# Substitutions in a nanobody against YbcJ

The target is the ribosome-associated protein YbcJ from *Panacagrimonas perspica*.

Target sequence: MRPGTMQRLGVTGFTRDAGACARRLSFRFFPTIRLMQTTTFTLEADYVELNQLLKLCGACESGGAGKMLVAEGRVSVDGKVESRKTAKIRAGQIVNCDDLRIRVVAGPA

Starting nanobody, numbered sequentially along the chain: QLQLVESGGGLVQAGGSMRLSCAASRNIDNMLLGWHRQAPGKQRELVAKIGIVRAFYADSVKGRFTISRDNTKNTVYLQMNSLKVEDTAVYYCAADTYRVPGPYWGQGTQVTVSS

This is the structural model for those sequences.
Amino acid sequence: MRPGTMQRLGVTGFTRDAGACARRLSFRFFPTIRLMQTTTFTLEADYVELNQLLKLCGACESGGAGKMLVAEGRVSVDGKVESRKTAKIRAGQIVNCDDLRIRVVAGPA
Amino acid sequence: QLQLVESGGGLVQAGGSMRLSCAASRNIDNMLLGWHRQAPGKQRELVAKIGIVRAFYADSVKGRFTISRDNTKNTVYLQMNSLKVEDTAVYYCAADTYRVPGPYWGQGTQVTVSS
């Protein structure tokens, strides 16, 4: 009678359980877990423009598609959704887009 | 400044395989790299491109072609399998760089698929 323990965790003694062998609770109460792809982008200048960063990392096929991702609210910088399509991204910042996490770091001195 | 040199083209029978290589004259870590092709009388078209973490393919080549990169050798590859006569074209390596607007193009390598 215990909810949810299970099968989320692959822990049985619990359960599974309810739906255990079945997909109980899986469709509405389990958020989709997306594996994040983390990569590091090393700057060659003081900054990179957001749409170019997305293109170079492979979040999208072109700079124009990168601007569309930003317009759709799918891109955040340092945890905040970014609306400026060519925002300057600098060392120390983290960009997220869907399942992609980009750590921007300074280049060698 | 950036030079791209393609190699690996030639004549191949339909159903065969061929691997193209593109050597860059400098570090490719931050580049968007790709392959385009131009058949006689047609416009140049994208075949595949690869960013730092992901690749993209034209529908006509999905499942048959694989783009890859070896950053330690500053080289991008196009593995072409199950080749068809319509794959006959000059294949161009392209790069889009971080600091200087591109794209930069190689001189191209001929791929001819005979039936």
């Amino acid at each position: 009678m215990r909810p949810g323990t299970m099968q989320r965790l692959g822990v049985t003694g619990f359960t599974r359980d309810a739906g255990a062998c079945a997909r109980r609770l899986s469709f509405r109460f389990f958020p989709t877990i997306r594996l994040m792809q983390t990569t590091t982008f090393t700057l060659e200048a003081d900054y990179v423009e957001l749409n170019q960063l997305l293109k170079l990392c492979g979040a999208c096929e072109s700079g124009g598609a990168g601007k569309m991702l930003v317009a759709e609210g799918r891109v955040s910088v340092d945890g905040k959704v970014e609306s400026r399509k060519t925002a300057k991204i600098r060392a120390g910042q983290i960009v997220n887009c869907d399942d992609l996490r980009i750590r921007v770091v300074a280049g060698p001195a | 400044q950036l030079q791209l040199v393609e190699s690996g083209g030639g004549l191949v029978q339909a159903g065969g395989s061929m691997r193209l290589s593109c050597a860059a004259s400098r570090n490719i870590d931050n580049m968007l790299l790709g392959w385009h092709r131009q058949a006689p009388g047609k416009q140049r078209e994208l075949v595949a491109k690869i960013g730092i973490v992901r690749a993209f393919y034209a529908d006509s080549v999905k499942g048959r072609f694989t783009i890859s990169r070896d950053n330690t050798k500053n080289t991008v590859y196009l593995q072409m399998n199950s080749l068809k006569v319509e794959d006959t074209a000059v294949y161009y390596c392209a790069a889009d760089t971080y600091r200087v607007p591109g794209p930069y193009w190689g001189q191209g390598t001929q791929v001819t698929v005979s039936s």

All structures and binding outcomes here come from computation, and none is measured.

## Round 1

What does V53I do in the binder's CDR2?

It is predicted to be harmless, and the parent stays. Like valine, isoleucine touches target T39 and L100 and makes a backbone hydrogen bond with C57. It also reaches target Q37, to no evident benefit.

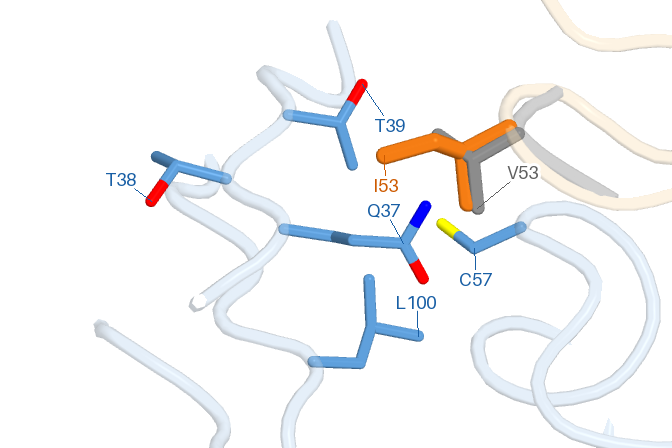
V53I near target Q37, T39 and L100, with the old side chain gray, the new one orange and target residues blue. Each close-up shows one of several predicted models, with close polar atoms joined by dashes; the discussion ignores those that don't recur across predictions.

## Round 2

How does I52M fare next door?

It ranks about level with the parent and is not kept. Methionine, also hydrophobic, preserves the packing against target F41, L56 and C57 and the backbone bond to L56.

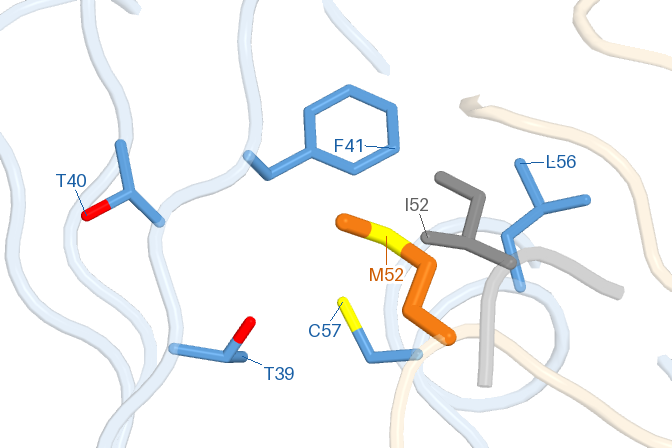
I52M beside target F41, L56 and C57.

## Round 3

What happens when R54K, D96P and Y98R are combined?

The design ranks far worse, with no reliable binding pose. In the parent, R54 and D96 form salt bridges with target D99 and K55, while Y98 lies against target F41, V48 and L56. Disturbing any of these could be responsible.

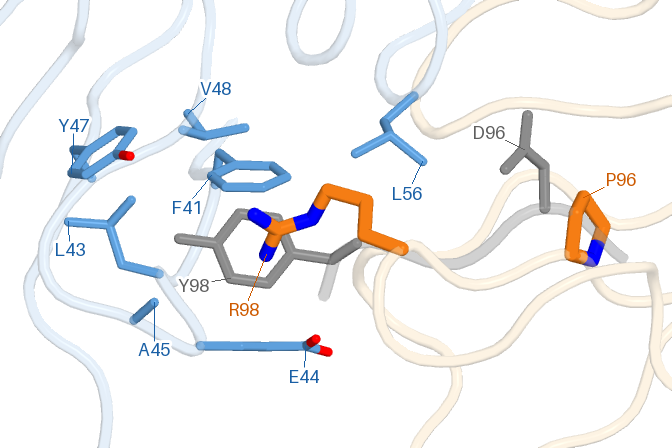
Y98R and D96P near target F41, V48 and L56.

## Round 4

Does P101T in CDR3 matter?

Predicted affinity hardly moves, so proline stays. Neither residue makes a lasting contact with the target.

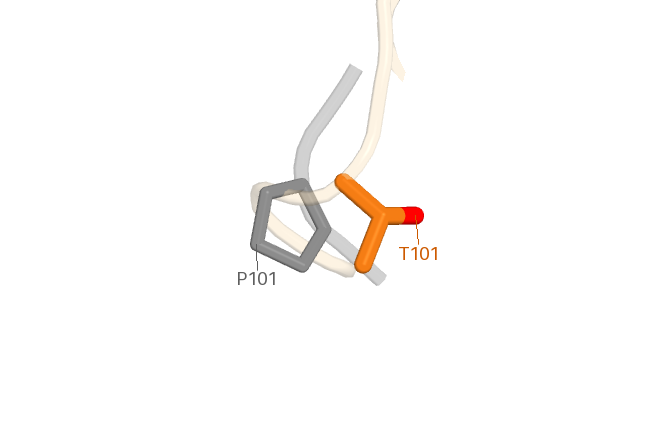
P101T, with no target residue near enough to show.

## Round 5

How does CDR2 respond to G51Y, V53M and R54I?

The result is a large predicted loss, and the pose becomes uncertain. Binder G51 grazes target L56, C57 and G58, so tyrosine may lack room. Isoleucine also cannot replace arginine's salt bridge to target D99, and the effects are not separable.

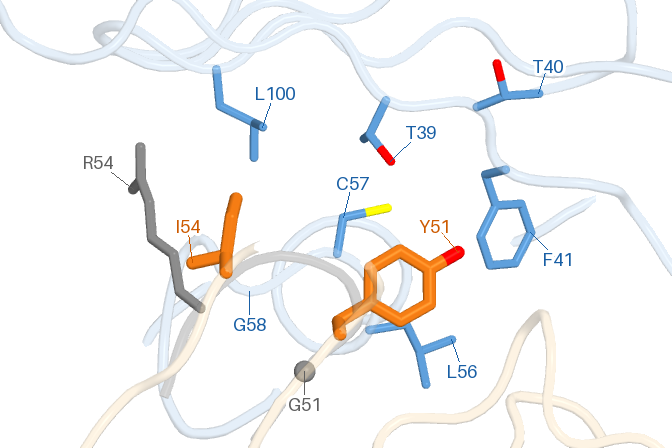
R54I and G51Y near target L56, C57 and G58.

## Round 6

What follows from I52P?

Predicted affinity falls sharply. Proline still touches target C57 but loses F41 and L56, and it has no backbone NH to donate. The backbone bond to target L56 disappears, as does that from binder V53 to target C57, suggesting that this pairing anchors CDR2.

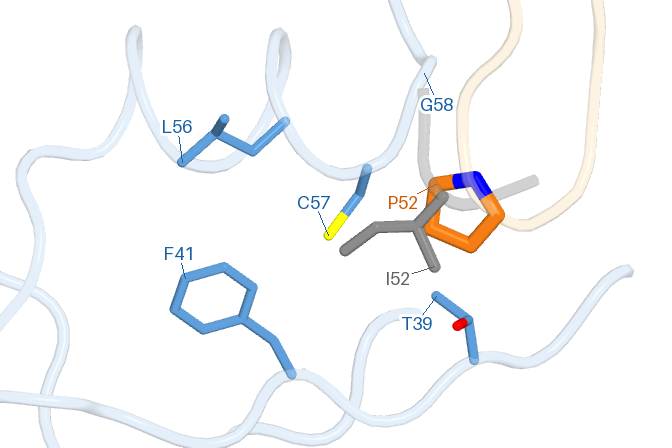
I52P beside target F41, L56 and C57.

## Round 7

What does R54T do on its own?

It underperforms badly in silico, leaving no dependable pose. Arginine hydrogen-bonds to target Q37, rests on G58 and pairs with D99. Short, neutral threonine probably cannot span that surface.

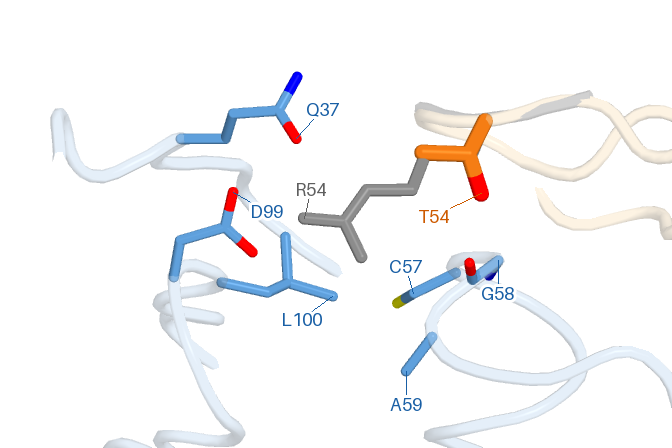
R54T laid onto the parent's pose, near target Q37, G58 and D99.

## Round 8

How does L32F in CDR1 compare?

It ranks better and becomes the parent. Leucine touches only target K55, whereas phenylalanine also reaches L56 and E61, so the broad ring seems to fill the space better. Binder K49 gains a salt bridge to target E61, and binder V53 now meets target Q37.

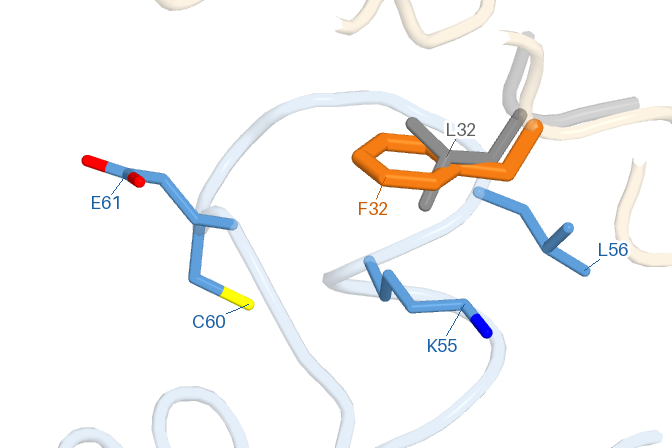
L32F beside target K55, L56 and E61.

## Round 9

Does P103D in CDR3 matter?

It is predicted to be very harmful. Neither residue holds a target contact, yet binder F32 loses target L56 and binder V53 loses target Q37. The cause is unclear, though proline may help shape the loop.

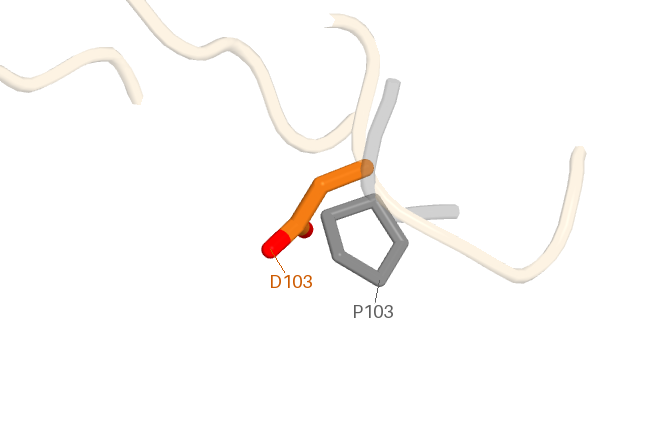
P103D, with no target residue in drawing range.

## Round 10

What comes of N30R, V53H and R99N together?

Predicted affinity drops steeply, and the binder cannot be placed reliably. In the parent, N30 hydrogen-bonds to target T42 and E44, V53 sits against target Q37 and T39, and R99 only brushes the surface. Bulkier residues at 30 or 53 may fit poorly, but neither is isolated.

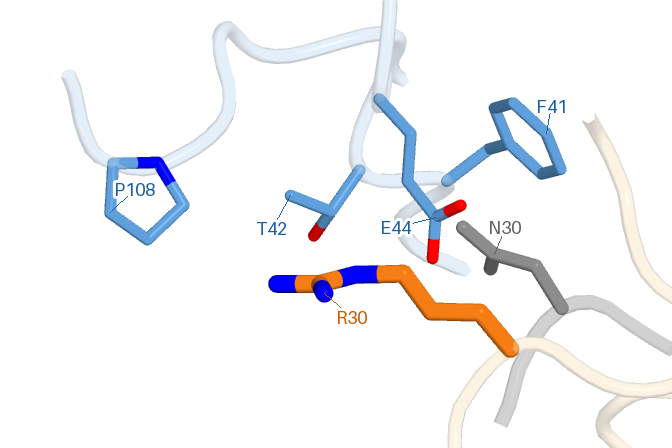
N30R near target F41, T42 and E44.

## Round 11

What about F56M, Y98I and R99N?

This combination ranks far below the parent and yields no trustworthy pose. It removes two aromatic rings: F56 covers target G58, C60 and E61, and Y98 covers target F41, V48 and L56 while bonding to the Y47 backbone. Either loss could contribute.

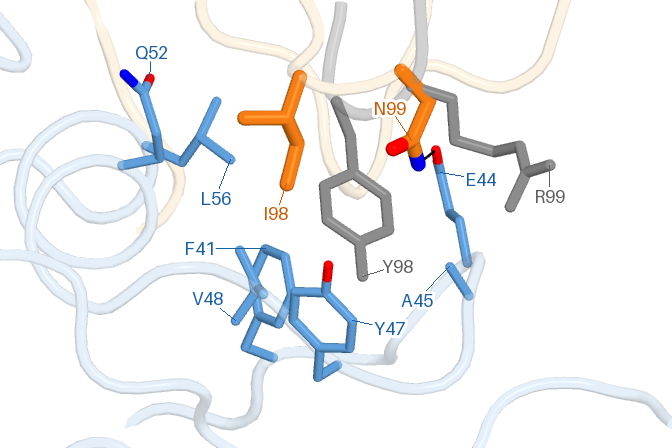
Y98I and R99N near target F41, Y47 and V48.

## Round 12

How do I52L, V53M and F56M fare together?

They bring a large predicted loss, with the pose unresolved. All three remain hydrophobic, so CDR2's fit against target T39, F41 and the stretch from L56 to E61 probably depends on shape too. No single substitution can be blamed.

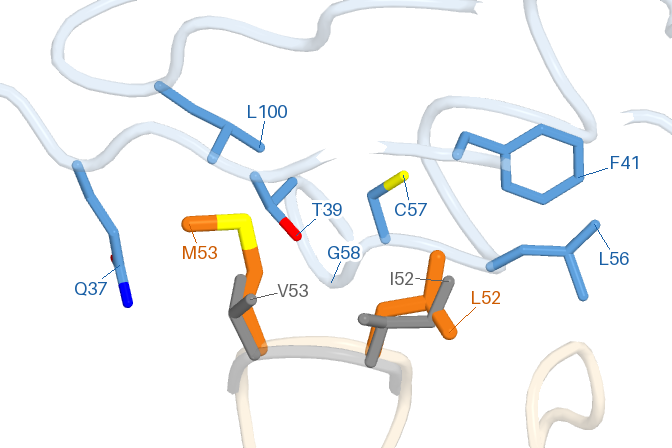
I52L and V53M laid onto the parent's pose, near target T39, F41 and C57.

## Round 13

What does T97I do in CDR3?

It outperforms the parent in silico and is carried forward. Neither residue steadily touches the target, but binder Y98 trades packing on target E44 for Q52 and a bond to the E49 backbone. Binder R99 gains a hydrogen bond to target Y47. The benefit may come from repositioning the loop.

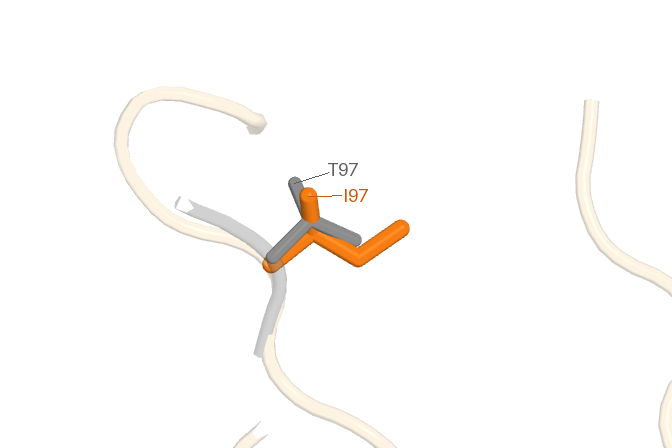
T97I, with no target residue close enough to draw.

## Round 14

How does CDR1 respond to N30S?

The ranking is essentially unchanged, and the parent stays. Serine keeps target F41 and the bond to the T42 backbone but gives up E44. New salt bridges from binder R26 to target E44 and binder R99 to target D46 may compensate.

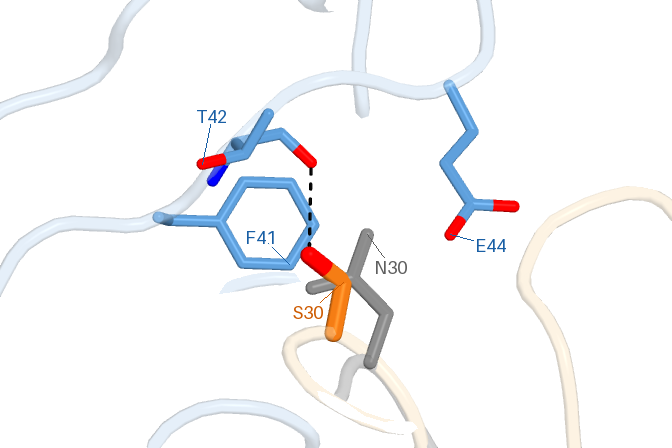
N30S beside target F41, T42 and E44.

## Round 15

What is the effect of F56I in CDR2?

It ranks far worse. Isoleucine retains target C60 and E61 but loses G58, and binder N30, F32 and K49 also shed packing. A branched side chain seems a poor replacement for a flat ring on this target loop.

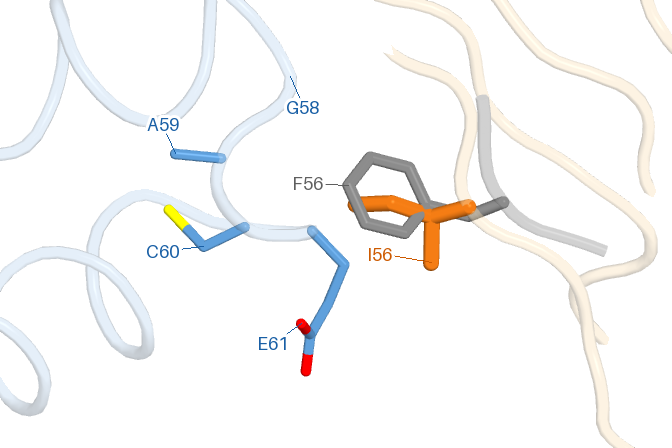
F56I near target G58, C60 and E61.

## Round 16

What does F56N do at that position?

Predicted affinity again falls steeply. Of the ring's partners, small, polar asparagine keeps only target E61, and binder K49 loses its salt bridge there. Both replacements uncover target G58, suggesting that the ring's breadth matters.

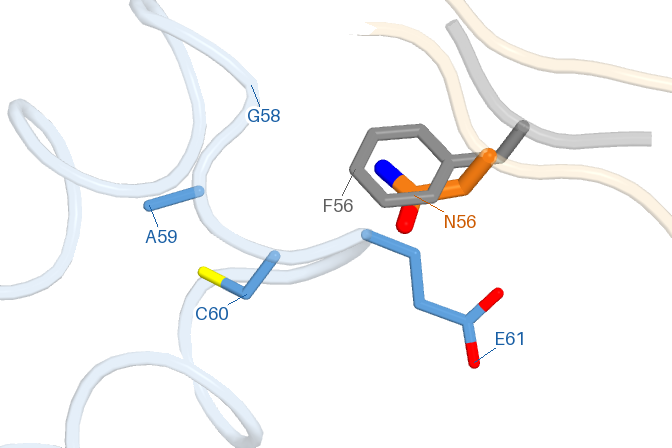
F56N near target G58, C60 and E61.

## Round 17

What happens with N30S, D96F and R99G together?

They give a predicted gain, and all are kept. F96 exchanges a salt bridge with target K55 for hydrophobic contact with L56, while G99 gives up target Y47. S30 keeps target F41 and T42 as binder R26 pairs with target E44. Since N30S alone was neutral, the CDR3 substitutions may be responsible, but their shares are unknown.

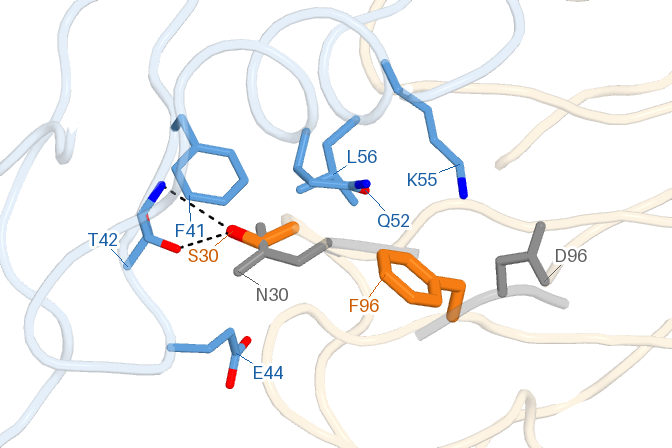
N30S and D96F near target F41, T42, K55 and L56.

## The resulting design

The best design carries N30S, L32F, D96F, T97I and R99G. It ranks far above the start and has a confidently predicted interface.

Final sequence: QLQLVESGGGLVQAGGSMRLSCAASRNIDSMFLGWHRQAPGKQRELVAKIGIVRAFYADSVKGRFTISRDNTKNTVYLQMNSLKVEDTAVYYCAAFIYGVPGPYWGQGTQVTVSS

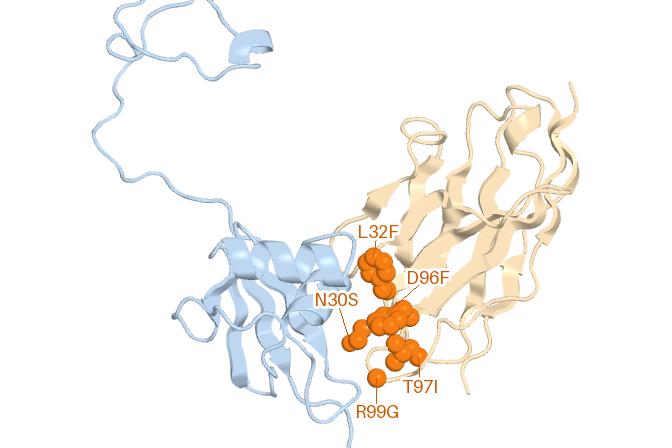
The final complex, with the target pale blue, the binder pale orange and side chains that differ from the start as orange spheres.

## What does this target want from a binder?

The predictions favor a CDR2 whose backbone pairs with target L56 and C57, with hydrophobic side chains at binder positions 52 (isoleucine or methionine) and 53 (valine or isoleucine). Alongside, they favor binder R54 and F56 over target G58, with binder K49 countering the charge of target E61.

Aromatic rings suit the neighboring surface: binder F32 on target K55 and L56, binder Y98 against target V48, E49 and Q52, and, supported only in combination, binder F96 on target L56. A small polar residue at binder position 30 serves the target T42 backbone, and isoleucine is preferred to threonine at 97.

The predictions argue against proline at binder position 52, threonine at 54, isoleucine or asparagine at 56, and aspartate at 103, even though that position makes no steady target contact.